Reshaping a minibinder against an ArnR1-like protein

The binder covers a mostly helical surface of an ArnR1-like winged helix-turn-helix domain-containing protein from Euryarchaeota, where aromatic and aliphatic side chains lie among lysines, glutamates and an arginine. It has 92 residues and meets this surface with its third and fourth helices. Every structure and every effect on binding described here is a computer prediction, not a measurement.

Target sequence: MNTEYRTSNVIILNILECVLKKSSCTNDVLKSHILQYANMKTTMAEKYLKILEDAGYLTKEEKDWGKRKVICYRATEKGIERYKWFCKINEELGGV

Starting binder: SEEEEEEEIKELKKELEKLAEEFKTKKDKKEKKEMAEKILSVFEKLAENKNGEEREFLKIYVKRLRKLMEKHPSPPLYEFIAEQVSIFVEFQ

Modelled complex:
Amino acid sequence: MNTEYRTSNVIILNILECVLKKSSCTNDVLKSHILQYANMKTTMAEKYLKILEDAGYLTKEEKDWGKRKVICYRATEKGIERYKWFCKINEELGGV
Amino acid sequence: SEEEEEEEIKELKKELEKLAEEFKTKKDKKEKKEMAEKILSVFEKLAENKNGEEREFLKIYVKRLRKLMEKHPSPPLYEFIAEQVSIFVEFQ
Repeated sequence: MNTEYRTSNVIILNILECVLKKSSCTNDVLKSHILQYANMKTTMAEKYLKILEDAGYLTKEEKDWGKRKVICYRATEKGIERYKWFCKINEELGGV
Repeated sequence: SEEEEEEEIKELKKELEKLAEEFKTKKDKKEKKEMAEKILSVFEKLAENKNGEEREFLKIYVKRLRKLMEKHPSPPLYEFIAEQVSIFVEFQ
């Protein structure tokens, strides 16, 4: 079994990519969309999302979906700019 | 030596946090660049206290950030490097 390590930078790239792509299509990006897109567990995703919010890359908004409240994520202007730097770093890895 | 490596990592993380906070007080572009270079140097030293794949990934990461600083020197890039401190410390 491969024990390959996915760096935090790749994980962050995947999360930002998810938020940016889905924001252009649907307007609402849920934690569940991010979990599926970035292939991660709930506890891991919650840790990353808090860190990205604290860094100013993402904002979250609580919305009422009928009786249930949900957390939606959006990329900030800073997050969009930083996504480009994450892309440049990972381009140098060449997908290896 | 494992206990000694863990102590050094703790000290290096404290140093990173200090540098990230100090970075916030700098307004001059040259000072921001100098702070970003200091932060990268501590990341390199942190890599020396890591083993296997973590060590190699961190070394490559720092090398790439230095290359970006050479090609695209700018305050947003220096700020980006300082922001990596919060991310890295949280995951270690």

Each trial mutates the working design, meaning the best binder so far.

1. R64Y/F80D alters both contact helices. On helix 3, R64 touches target E92 and L93 and hydrogen-bonds to the E92 backbone; on helix 4, F80 nestles among target R82, W85, F86 and I89. The variant is predicted to bind far worse and is dropped. It cannot be placed reliably, but putting a charge in the largely nonpolar site of F80 is a likely cause.

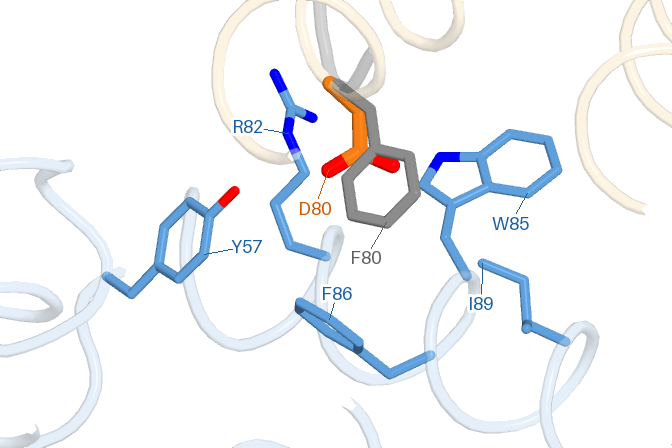
F80D overlaid on the earlier pose near target W85, F86 and I89, with the old side chain gray, the new one orange and target residues blue. Only one of the repeated predictions is pictured each time, with dashes for its possible hydrogen bonds; the text follows the consensus of the predictions, so the two can differ.

2. R64A alone trims the arginine that lies against target E92 and L93. This is expected to enhance affinity, and it enters the working design. Alanine only grazes the target, but binder K67 now meets target E92 and binder K71 forms a salt bridge with it, while some helix 4 contacts shift. Removing bulk may let these lysines reach the glutamate.

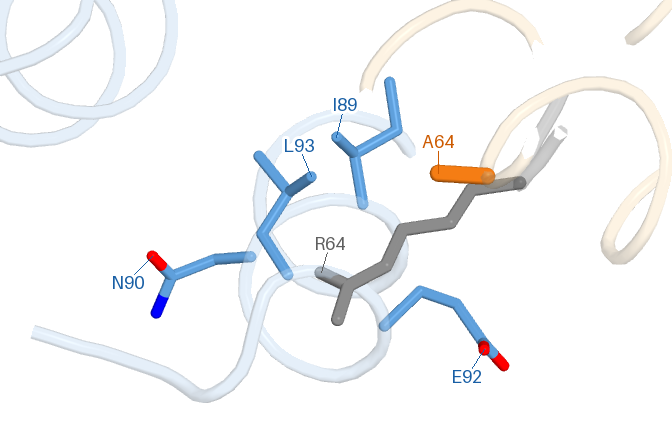
R64A beside target I89, E92 and L93.

3. H72Y/E90Q changes a loop histidine resting on target W85 and a helix 4 glutamate that touches target I51 and has a backbone hydrogen bond with target K47. The pair is predicted to be helpful and is kept. Y72 reaches target K88 as well as W85, while Q90 retains only the I51 contact. The larger ring may cover more surface, though either mutation could be responsible.

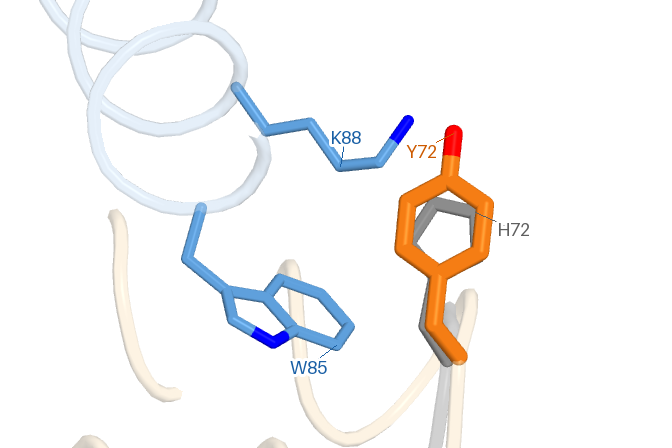
H72Y with target W85 and K88.

4. K71N/L77D/E79M replaces K71 on helix 3, paired with target E92, and two helix 4 residues: L77, against target W85, and E79, paired with target R82. Affinity is expected to fall sharply, so the working design stands. No dependable pose emerges. Removing two salt bridges and setting a carboxylate against tryptophan could both be costly.

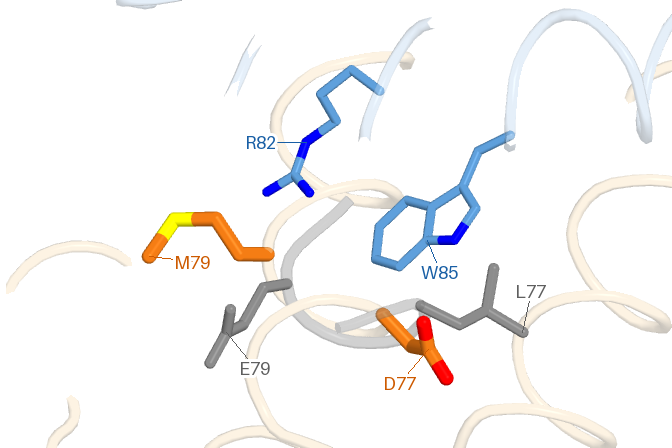
L77D and E79M near target R82 and W85.

5. V42T/E83D combines a helix 2 position lacking steady target contact with a helix 4 glutamate that hydrogen-bonds to target Y57 and pairs with target K78 and R82. The change is expected to hurt and is discarded. D83 keeps those partners, but binder K71 loses its salt bridge and binder Y72 leaves target K88. The shorter acid may shift how the binder sits.

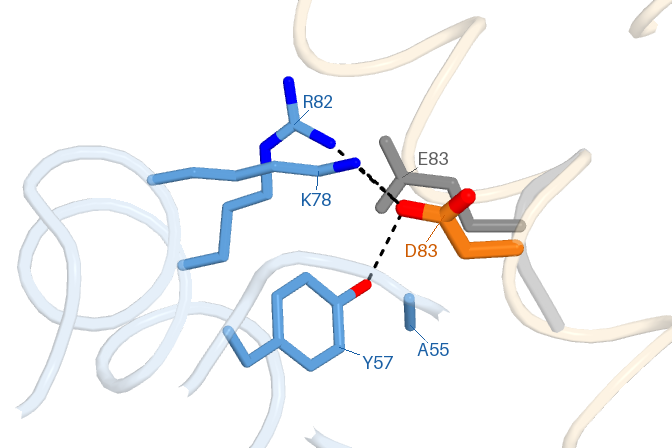
E83D among target Y57, K78 and R82.

6. K71L/E79R/F91W replaces the salt-bridge partners of target E92 and R82 and enlarges F91, which sits at the end of helix 4 among target S8, K47, Y48 and I51. It is predicted to be very damaging and is set aside. L71 hardly reaches E92, R79 brings a positive charge near R82, and W91 loses Y48 and I51. Poorer electrostatics and a poorer ring fit may both contribute.

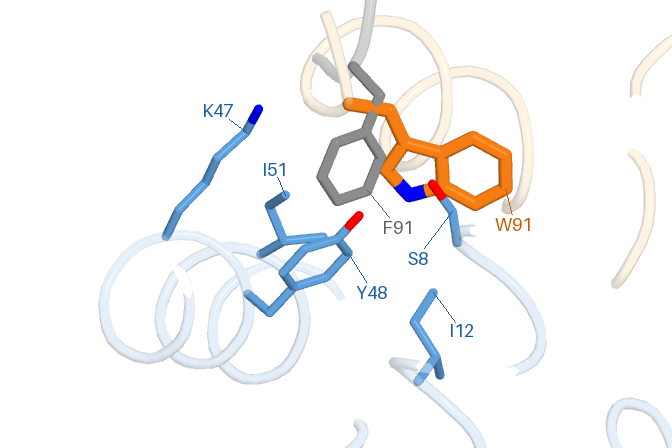
F91W near target S8, K47, Y48 and I51.

7. L68F/E79M/F91K alters the helix 3 leucine lying on target K88 and I89, the acid paired with target R82, and the ring beside target Y48 and I51. Predicted binding is much worse, and none is kept. With no trustworthy pose, crowding at position 68 and loss of aromatic packing at 91 are only plausible explanations.

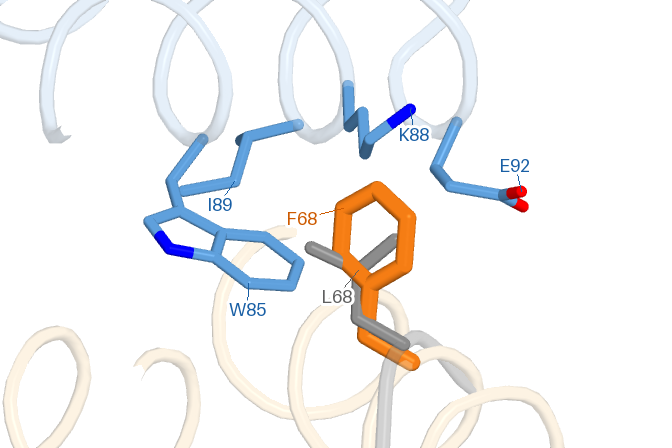
L68F overlaid on the earlier pose near target W85, K88, I89 and E92.

8. F57Y adds a hydroxyl to the binder's helix 3 ring that rests against target T7. It is predicted to be harmless but no advantage, so phenylalanine stays. Tyrosine makes the same contact, and its hydroxyl apparently finds no useful partner.

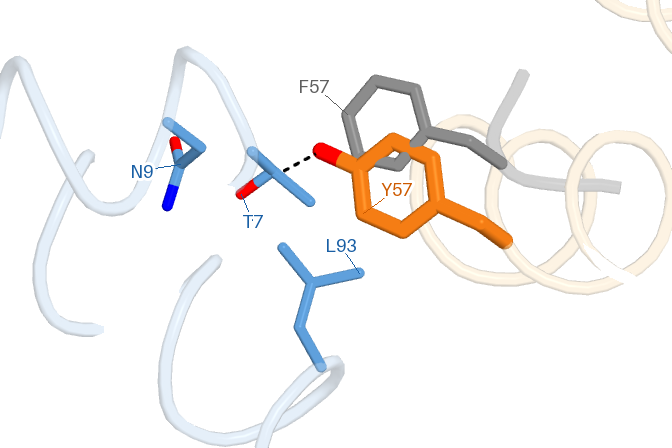
Binder F57Y near target T7, N9 and L93.

9. K71R/P76S/E79D changes the partners of target E92 and R82 without changing their charges, and replaces a proline early in helix 4 that only brushes target E81, R82 and W85. The trio is predicted to be advantageous and is carried forward. R71 keeps the E92 salt bridge, D79 scarcely reaches R82, and S76 lies against W85 and hydrogen-bonds to both E81 and W85. These bonds may outweigh the lost R82 pairing, although serine's contribution is not isolated.

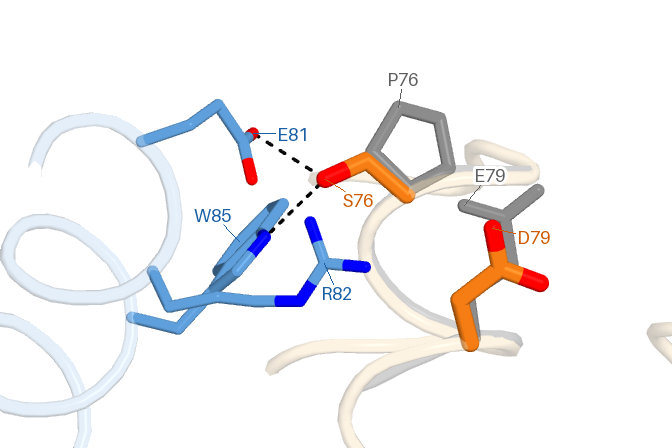
P76S and E79D beside target E81, R82 and W85.

10. L77A/E83D shortens both the leucine on target W85 and the glutamate held by target Y57, K78 and R82. This is expected to reduce affinity greatly, leaving the working design unchanged. A77 still touches W85 and D83 keeps its polar bonds, so the contacts explain little of the loss. Alanine probably covers less of the tryptophan.

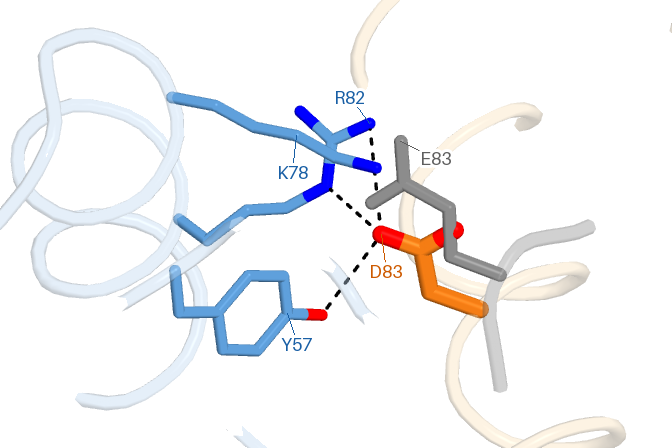
E83D with target Y57, K78 and R82.

11. A64E/S76N/E83D makes the same acid swap while replacing the alanine next to target E92 and the serine bonded to target E81 and W85. The combination is predicted to be very harmful and is dropped. E64 puts a negative charge beside E92, N76 loses the hydrogen bond to E81, and D83 holds its polar partners. Repulsion and the missing bond may add to any cost of the shorter acid.

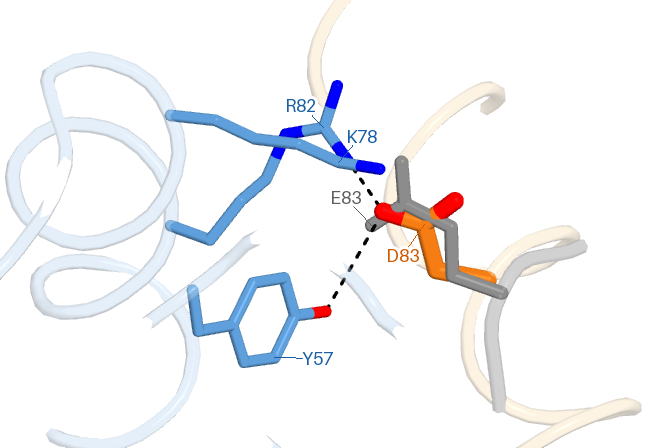
E83D facing target Y57, K78 and R82.

12. Q90K puts a positive charge on the helix 4 residue that touches target I51. Expected affinity is about the same, and glutamine remains. Lysine also lies against I51, suggesting that the carbon portion of either side chain can serve.

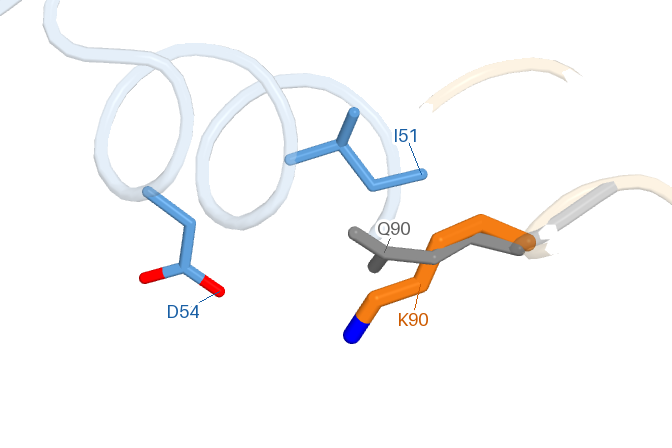
Q90K near target I51 and D54.

13. N51S/F57Y changes a binder loop asparagine with no lasting target contact, along with the ring on target T7. Both together are predicted to be tolerated, without gain, and are not adopted. S51 forms no steady contact and the tyrosine still meets T7, consistent with an essentially unchanged interface.

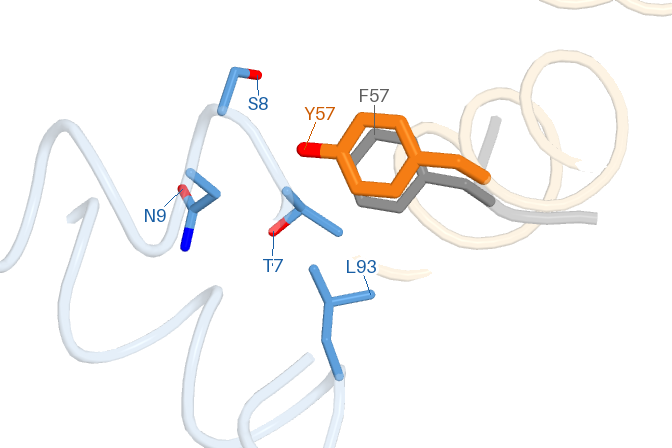
Binder F57Y beside target T7, S8, N9 and L93.

14. F57Y/L77G/E83D alters the ring on target T7, the leucine on target W85, and the glutamate bridging target K78 and R82. The variant is predicted to bind worse and is passed over. The tyrosine and aspartate keep those partners, but G77 nearly loses W85. Glycine removes packing surface and may also loosen helix 4.

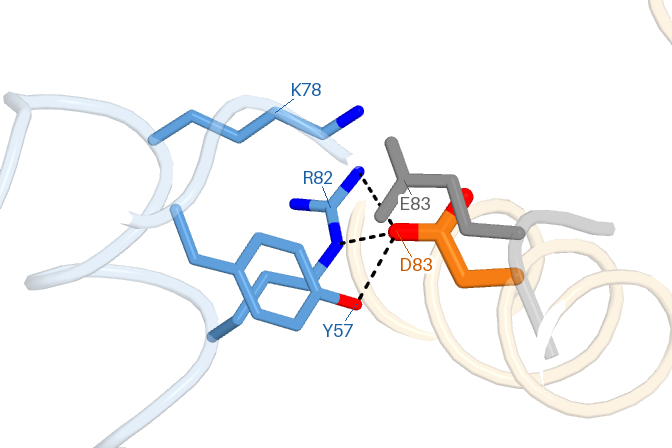
E83D next to target Y57, K78 and R82.

15. E83D alone takes one methylene from the acid that meets target Y57, K78 and R82. It is expected to reduce affinity, so glutamate stays. The hydrogen bond and salt bridges survive, but close packing against target Y57 and K78 does not. This isolates a cost of aspartate, perhaps because a shorter side chain reaches the same partners with less favorable geometry.

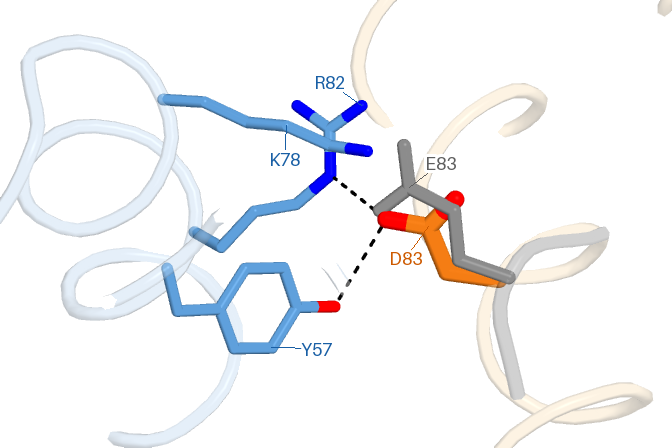
E83D and the surrounding target Y57, K78 and R82.

16. S76N/I87V/F91G runs along helix 4, where S76 bonds to target E81 and W85, I87 touches target I51 and Y57, and F91 meets target S8, K47, Y48 and I51. These mutations are expected to hurt badly and are rejected. The bound arrangement is uncertain, but stripping nonpolar bulk from the helix end probably removes an anchor.

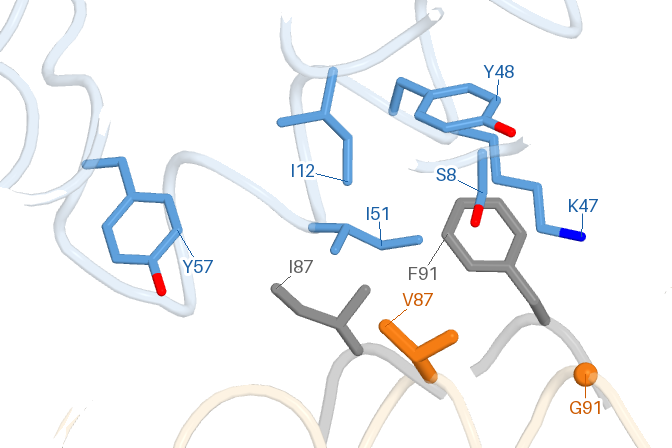
I87V and F91G overlaid on the earlier pose near target Y48, I51 and Y57.

17. A64R/F80L restores arginine in place of the alanine by target E92, and swaps out the ring lying among target R82, W85, F86 and I89. The result is predicted to bind far worse and is not kept. R64 touches target L93, while L80 loses W85 and I89. Leucine seems too small for this site, though trial 2 suggests that arginine shares the cost.

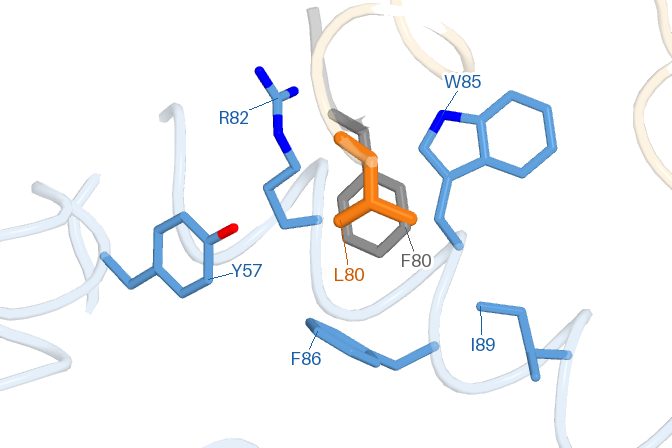
F80L among target R82, W85, F86 and I89.

The best design is the one from trial 9, carrying R64A/K71R/H72Y/P76S/E79D/E90Q. It is predicted to bind far better than the starting binder, with a confidently modelled interface.

Final binder: SEEEEEEEIKELKKELEKLAEEFKTKKDKKEKKEMAEKILSVFEKLAENKNGEEREFLKIYVKALRKLMERYPSPSLYDFIAEQVSIFVQFQ

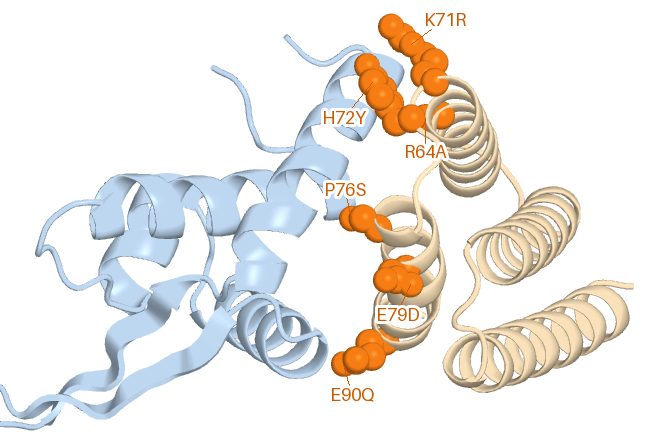
The final complex, with the target pale blue, the binder pale orange and side chains that differ from the start as orange spheres.

Against this target, the predictions favor a well-filled nonpolar center. Binder F80, L77, L65 and L68 cover the area around target W85 and I89, while binder I87 and F91 hold a second patch around target I51. Variants that shrink or charge positions 77, 80 or 91 fare poorly, as does one with tryptophan at 91, though all carry other mutations too.

Around that center, the clearest predicted preferences are for alanine over arginine at binder position 64 and for glutamate over aspartate at 83, facing target Y57, K78 and R82. Combined mutations also support a positive residue at 71 opposite target E92, tyrosine at 72 against target W85 and K88, and serine at 76 bonding to target E81 and W85. Binder position 57 accepts either phenylalanine or tyrosine, and 90 either glutamine or lysine. The predictions argue against an acid beside target E92, a base beside target R82, and thinning the cover over target W85.